Designing an antibody Fv against a DsrH/TusB family protein

The target is a DsrH/TusB family sulfur metabolism protein from Gammaproteobacteria: MILFNLINPAADLTELAQLCTPADTVLLRQDAVYLVLQPSLPFTCRVLALSSDLAWRNLAKPAHIQLINTQEWVQLTAAANKSILWR

The starting Fv, with VH and VL each numbered sequentially: VH: EVQLLESGPGLVKPSQTLSLTCTVSGGSISSPNLVWSWIRQHPGKGLEWIGYITASGITNYNPSLKSRVAMSVDTSKNQFSLTLSSVTAADTAVYYCARLPGNPWEDDIWGQGTLVTVSS VL: DIQMTQSPSSLSASVGDRVTIACRASQSVAFFLNWYQQKPGKAPKLLIYAASNLQSGVPSRFSGSGSGTDFTLTISSVRPEDFATYFCQQDFSMPLTFGQGTKVDIK

Folding the sequences together gives this model.
């Protein structure tokens, strides 16, 4: 499992969607948490968002994207084969 | 409210192909990031994930069954289907169609299940 | 494939008892562990997702804990409607795999 940390909402999601597989995970962090407002995202992999980054930005809990806390983020990073920062 | 219902023959002869259809009602199968799954439960045993299909036709199959499994989707009928070729008595199980939680997050939705018996 | 092993395979409990069921993964699944309840003749029903999150409409007497390889489902005070079979399931990697089940019977 590769963990893709998406931090830029303006990033080219098409390129990321081509690289991630259903076995991988995209974690929305920082300003990329604004992507929870999209009706859908192009990923077939699991999409998660960091709850503290939503709370800081006054974003409501999304219906279709699971939130994780910092402890869960640490656990996910430790379990991943690779953790990548996607700008 | 979204509901799933399995349909197909309850009895299949050995070496033939098992064919099942899941009808989705109260919602659309065409949601772009949802996956639609098949799971089976052998008598007195646990659950085995068979695989999933997306509305665009992307599939993922359990490696244990991959050589015998095919799935398809018909968006005009709001249905998805499973075929399992070259069946034996070991394929006797209750077959469920389901929308499992996780990608994207949704409440779990399971069909009622349909028993398929492989017998001469 | 990630093998999921539950213990015990079955147990007997009286109404009001605390029930615990263990689930062990053959390798780390982080927190991607779900718990299902299945009653005879019915499809499984999700109780707990992501190790510890209670699914909407599930009574608060159900709880989940653990991470990595070791997980626990707890029923704090078992009720008559809780006599069922319980399955853990990992969704960390494909293929999705289930534990063999734990049958909870009335004592």
């Amino acid at each position: 499992m590769i963990l893709f940390n998406l931090i830029n909402p303006a990033a080219d999601l098409t390129e990321l969607a081509q690289l991630c597989t259903p076995a991988d995970t995209v974690l929305l962090r920082q300003d990329a948490v604004y992507l929870v407002l999209q009706p859908s995202l192009p990923f077939t992999c699991r999409v998660l968002a960091l709850s503290s980054d939503l709370a800081w930005r006054n974003l409501a809990k999304p219906a279709h994207i699971q939130l994780i806390n910092t402890q869960e983020w640490v656990q996910l990073t430790a379990a991943a084969n690779k953790s990548i920062l996607w700008r | 409210e979204v509901q799933l219902l399995e349909s197909g023959p309850g009895l299949v002869k050995p070496s033939q192909t098992l064919s099942l259809t899941c009808t989705v009602s109260g919602g659309s199968i065409s949601s772009p990031n949802l996956v639609w799954s098949w799971i089976r439960q052998h008598p007195g045993k646990g659950l085995e994930w068979i695989g999933y299909i997306t509305a665009s036709g992307i599939t993922n199959y359990n490696p244990s069954l991959k050589s015998r499994v095919a799935m398809s989707v018909d968006t005009s009928k709001n249905q998805f289907s499973l075929t399992l070729s070259s069946v034996t008595a070991a394929d006797t199980a209750v077959y469920y169609c389901a929308r499992l939680p996780g990608n994207p997050w949704e409440d779990d939705i399971w069909g009622q299940g349909t028993l398929v018996t492989v017998s001469s | 494939d990630i093998q999921m092993t539950q213990s015990p395979s079955s147990l007997s409990a009286s109404v009001g008892d605390r029930v615990t069921i263990a689930c062990r993964a053959s390798q780390s699944v982080a927190f991607f562990l779900n718990w299902y309840q299945q009653k005879p003749g019915k499809a499984p029903k999700l109780l707990i997702y992501a190790a510890s999150n209670l699914q909407s409409g599930v009574p608060s007497r159900f709880s989940g804990s653990g991470s990595g390889t070791d997980f626990t489902l707890t029923i704090s005070s078992v009720r008559p409607e809780d006599f069922a079979t319980y399955f853990c399931q990992q969704d960390f990697s494909m293929p999705l795999t289930f534990g063999q089940g734990t049958k909870v019977d009335i004592k």

All structures and outcomes here are computed predictions, and none is measured.

1. Is VH P104N likely to harm binding? Prediction: No, likely neutral. The proline, in CDR-H3, rests against target H64. Asparagine finds no lasting partner, but neighbouring VH W105 now leans on H64, which may make up for the loss. The starting design remains the running best.

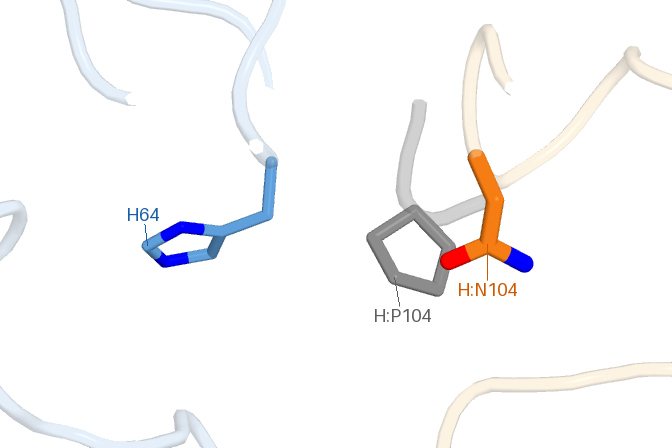
VH P104N beside target H64, with the old side chain gray, the new one orange and the target blue. Here and below, any dashes link polar atoms that lie close in one sampled model; the description keeps to bonds found in a majority of the models.

2. What is the binding outcome of VH Y52F? Prediction: No meaningful shift. Either ring at this CDR-H2 position lies against target P22, suggesting that the tyrosine hydroxyl adds little to a largely nonpolar contact. Tyrosine stays.

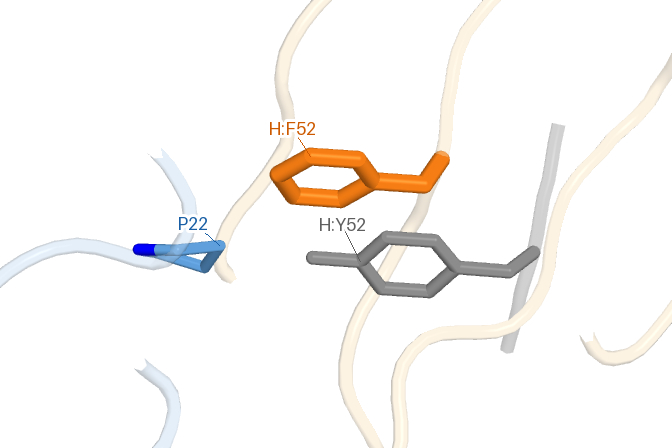
VH Y52F beside target P22.

3. Does VH W105Q help, hurt or leave binding unchanged? Prediction: Neutral. This CDR-H3 tryptophan shares a backbone-to-backbone hydrogen bond with target H64, whereas glutamine only grazes that residue. Neither the bond nor the large ring seems essential at this stage, and the substitution is set aside.

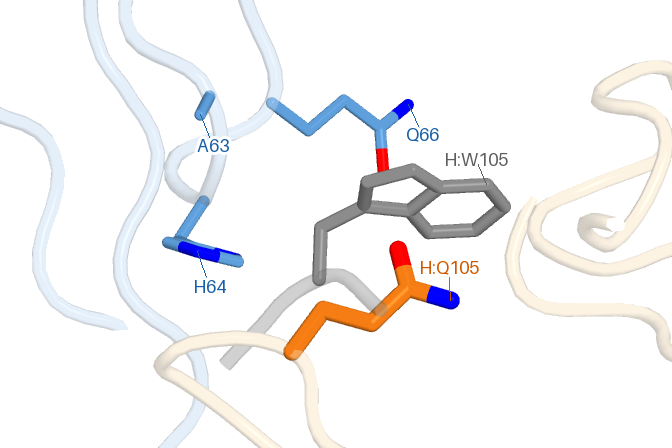
VH W105Q with target A63, H64 and Q66.

4. Is VL F31S likely to harm binding? Prediction: Yes, likely very harmful. The CDR-L1 phenylalanine sits against target I68 and the helix residue E72. With serine, the complex cannot be modelled reliably, so its contacts are unknown. A small polar group probably cannot replace the ring's broad nonpolar surface. Phenylalanine stays.

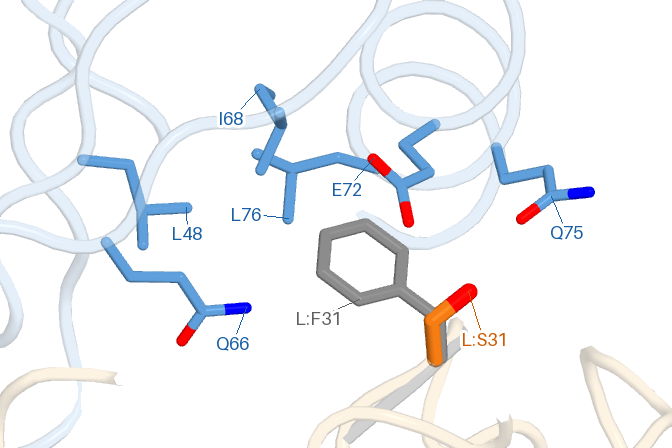
VL F31S, laid onto the earlier design's pose, with target L48, I68, E72 and L76.

5. What does VH N33I do to binding? Prediction: An improvement. The CDR-H1 asparagine hydrogen-bonds to the backbone of target L41. Isoleucine instead nestles against target P42 and F43, and VH V35 gains contact with target T44. A branched hydrocarbon plausibly suits the proline and phenylalanine rings better than an amide does. This design becomes the running best.

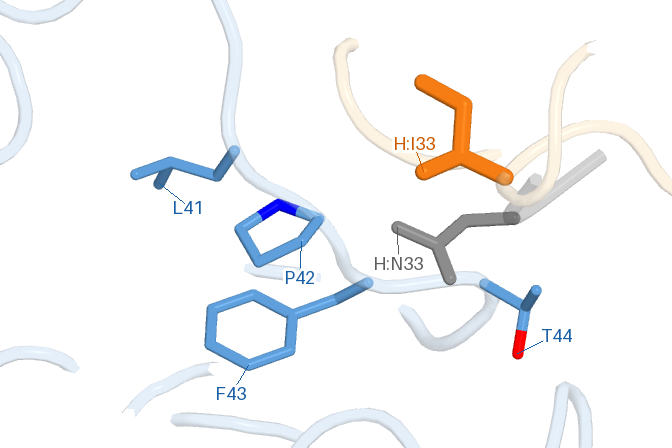
VH N33I, with the old binder laid onto the new pose, near target L41, P42, F43 and T44.

6. How does VH P32I rate: helps, hurts or neutral? Prediction: Hurts. Both residues at this CDR-H1 position merely brush target T44, so the contacts do not explain the drop. Proline's rigid backbone may help shape the loop, and it is retained.

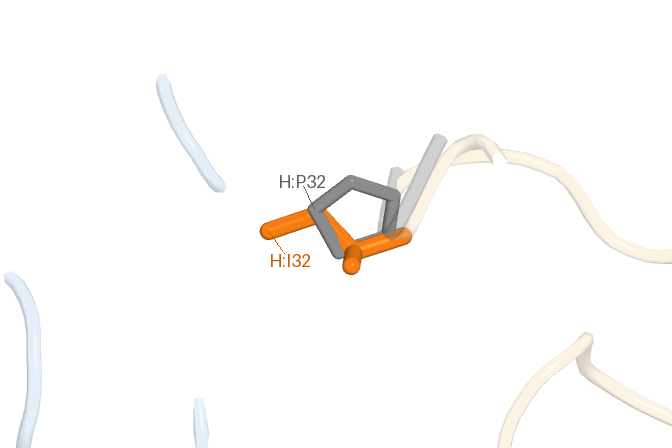
VH P32I, with no target residue close enough to be drawn.

7. Is VH N103I likely to harm binding? Prediction: Yes, likely harmful. The CDR-H3 asparagine lightly touches target F43, C45 and R46, while isoleucine skims only F43. VH V35 also loses target T44, and VL F31 loses target L48. A branched nonpolar residue here may disturb how the Fv sits. The running best is unchanged.

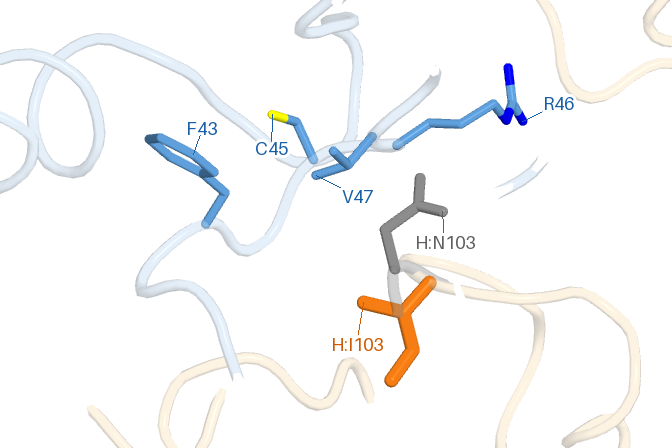
VH N103I with target F43, C45, R46 and V47.

8. What is the binding outcome of VH P104N now that VH I33 is present? Prediction: No meaningful shift. Proline's contact with target H64 gives way to glancing contacts with target L41, F43 and H64. As in round 1, the amide finds no firm partner, and proline stays.

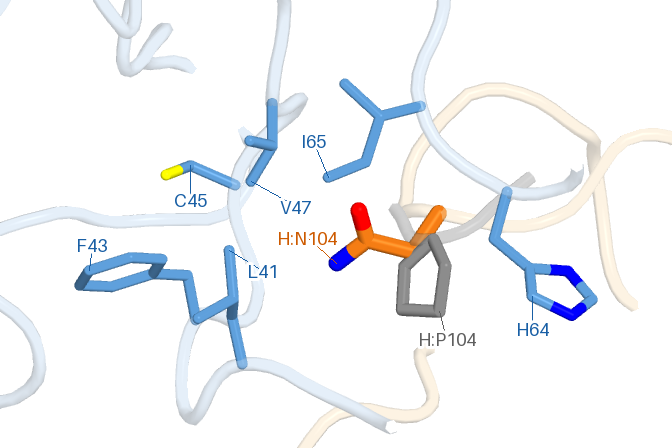
VH P104N with target residues including L41, F43 and H64.

9. Does VH D108Q help, hurt or make no difference? Prediction: Helps greatly. Neither residue at this CDR-H3 position keeps contact with the target, so the effect appears indirect. VH N103 gains a backbone-to-backbone hydrogen bond with target C45, VH W105 bonds to the backbone of target P39, and VL N53 bonds to target Q66, although VH V35 leaves target T44. Removing the negative charge may let the loop settle differently. The substitution joins VH N33I in the running best.

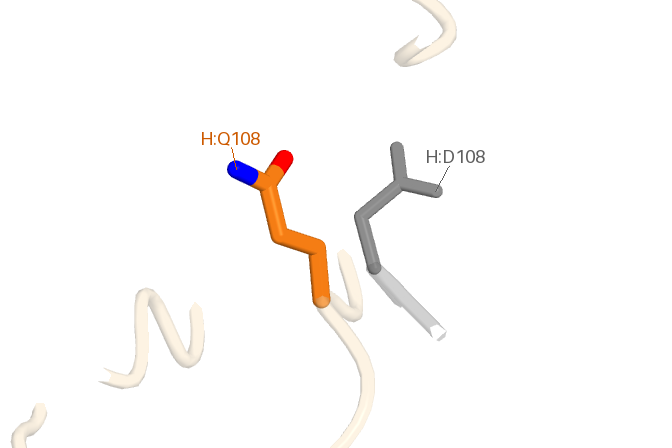
VH D108Q, with no target residue near enough to show.

10. Is VH N103Q likely to harm binding? Prediction: Yes, likely harmful. Asparagine now hydrogen-bonds to the backbone of target F43, while its own backbone pairs with target T44 and C45. Glutamine bonds to the F43 and C45 backbones but loses that pairing. VH P104 leaves target V47, and VH W105 moves from target P39 and S40 to R46 and L48. The extra length seems to displace the loop as it stands, and asparagine stays.

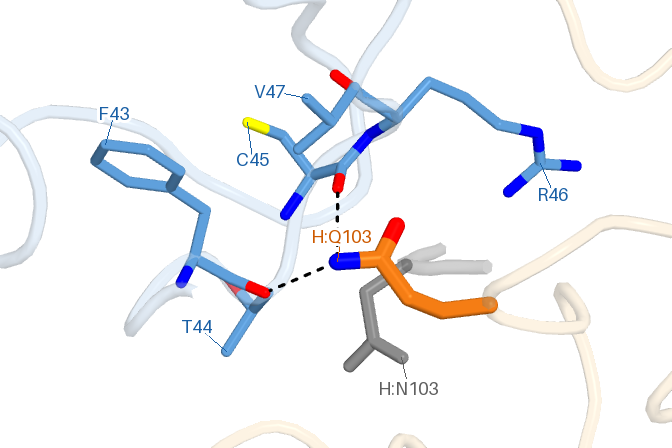
VH N103Q along target residues F43 to V47.

11. What does VH Y52L + VH P104A do to binding? Prediction: A reduction. Leucine keeps the contact with target P22, while alanine meets target I65 in place of V47 and H64. VH T54 gains target T44, but VH N103 loses its backbone pairing with target T44 and C45, and VL F31 leaves target L48. The lost pairing may matter, though neither substitution can be blamed alone. Both are dropped.

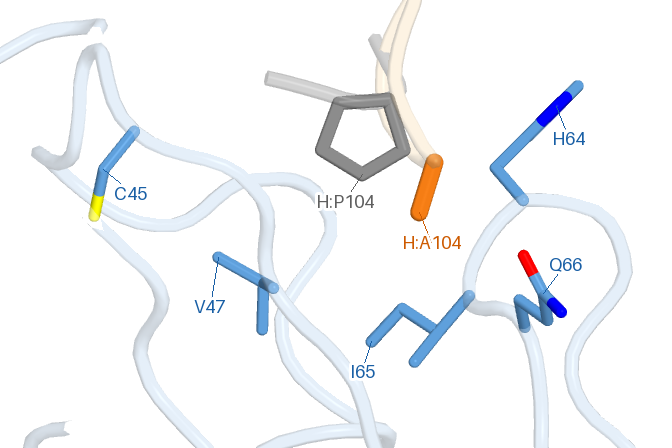
VH P104A with target residues including V47, H64 and I65.

12. How does VH G102L + VH N103S rate: helps, hurts or neutral? Prediction: Hurts. In CDR-H3, leucine trades glycine's backbone hydrogen bond with target T44 for contact with target P22. Serine touches T44 and keeps the backbone pairing there, but lacks asparagine's bonds to target F43 and C45. VL F32 also leaves target L48. The new packing apparently fails to repay these losses, and the pair is discarded with its separate effects unknown.

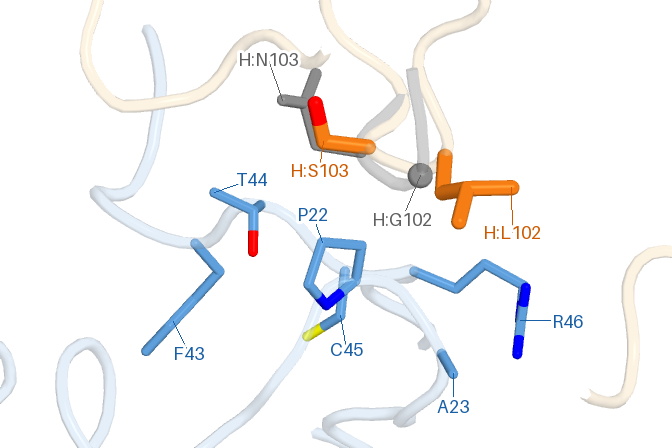
VH G102L + VH N103S with target residues including P22, F43, T44 and C45.

13. Is VH N103Q + VH P104N likely to harm binding? Prediction: No, likely beneficial. Glutamine gives up the pairing with target T44 and C45, bonds to the backbones of target L41 and F43, and lies against target V47, pairing backbone to backbone with it. Asparagine replaces proline's packing against target V47 and H64 with a hydrogen bond to the H64 backbone. The VH G102 backbone bonds to target R46, and VH W105 shifts from target P39, S40 and L41 to R46 and L48. Alone, VH N103Q hurts, and VH P104N is neutral in earlier designs, so replacing the rigid proline may let the loop accommodate glutamine. Both enter the running best.

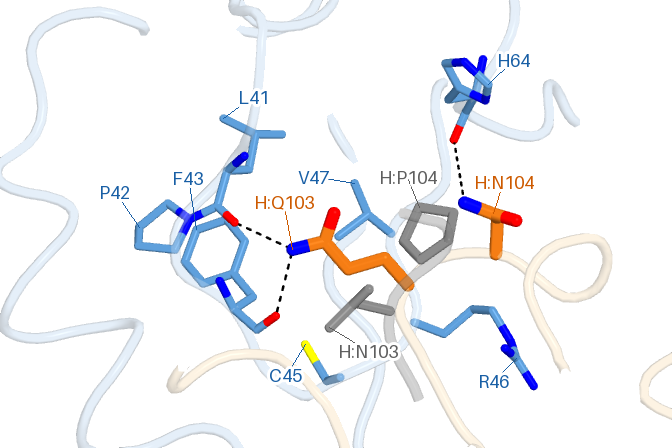
VH N103Q + VH P104N with target residues including L41, F43, R46, V47 and H64.

14. What is the binding outcome of VL F32D + VL F92V? Prediction: A large reduction. In CDR-L1, aspartate exchanges the ring's contact with target L76 for a salt bridge to target R46. In CDR-L3, valine scarcely reaches target M1 and A79, which phenylalanine covers. VL Y49 gains contact with target Q66, but VL N53 loses its bond there, and R46 loses VL D91 and VH G102 as partners. The new salt bridge thus seems only to replace an existing one while nonpolar contact shrinks. Neither substitution is tested alone, and neither is kept.

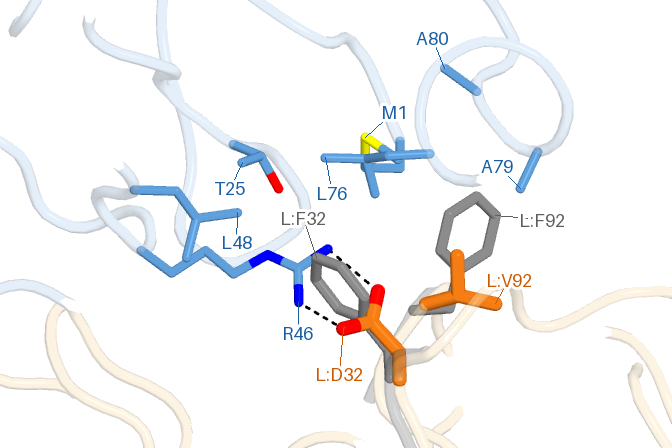
VL F32D + VL F92V with target residues including M1, R46, L76 and A79.

15. Does VH Y52W help, hurt or leave binding unchanged? Prediction: Neutral. Tryptophan rests against target P22, as tyrosine and phenylalanine do. The small proline surface probably offers a larger ring nothing more to cover. Tyrosine stays.

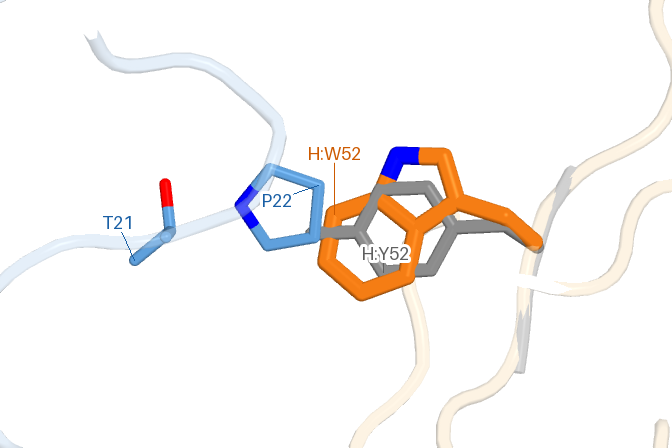
VH Y52W beside target T21 and P22.

16. Is VH N104Q likely to harm binding? Prediction: No, likely neutral. Glutamine swaps the bond to the target H64 backbone for bonds to the backbones of target V47 and Q66, and lies against target H64 and I65. Meanwhile VL F31 loses target L76, and VL N53 loses its bond to Q66. Gains and losses appear to cancel, so asparagine stays.

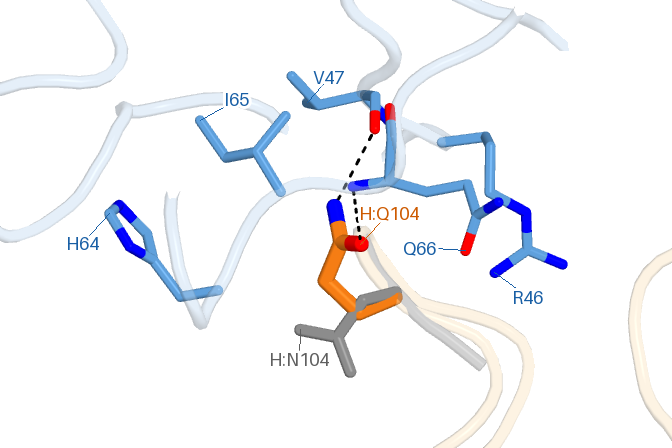
VH N104Q with target R46, V47, H64, I65 and Q66.

The best design overall carries VH N33I + VH N103Q + VH P104N + VH D108Q. Its interface is modelled with confidence, and it is predicted to bind far better than the start: VH: EVQLLESGPGLVKPSQTLSLTCTVSGGSISSPILVWSWIRQHPGKGLEWIGYITASGITNYNPSLKSRVAMSVDTSKNQFSLTLSSVTAADTAVYYCARLPGQNWEDQIWGQGTLVTVSS VL: DIQMTQSPSSLSASVGDRVTIACRASQSVAFFLNWYQQKPGKAPKLLIYAASNLQSGVPSRFSGSGSGTDFTLTISSVRPEDFATYFCQQDFSMPLTFGQGTKVDIK

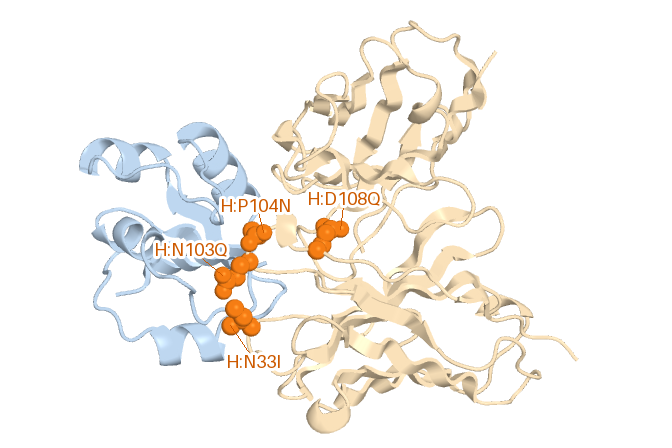
The final complex, with the target pale blue, the binder pale orange and the side chains that differ from the start as orange spheres.

What does this target want from a binder? On VL, the predictions favor keeping aromatic rings over its nonpolar surface: F31 against target L48, I68, E72 and L76, F32 against target L76, and F92 against target M1 and A79. Around them, VL D91 pairs with the charge of target R46, while VL N53 and S67 hydrogen-bond to target Q66 and Q75 respectively.

On VH, they favor nonpolar I33 against target P42 and F43, and accept tyrosine, phenylalanine or tryptophan at position 52 over target P22. CDR-H3 does best with amides that reach the target's backbone: glutamine at 103, provided that 104 is asparagine or glutamine. Uncharged glutamine is strongly preferred to aspartate at VH 108, despite making no steady contact. VH W105 ends up against target R46, L48 and Q66, though its importance there is untested.

The predictions argue most strongly against serine at VL 31 and against VL F32D + VL F92V. They also disfavor isoleucine at VH 32 or 103, VH Q103 beside proline 104, and the pairs VH Y52L + VH P104A and VH G102L + VH N103S, both of which cost CDR-H3 hydrogen bonds to the target's backbone.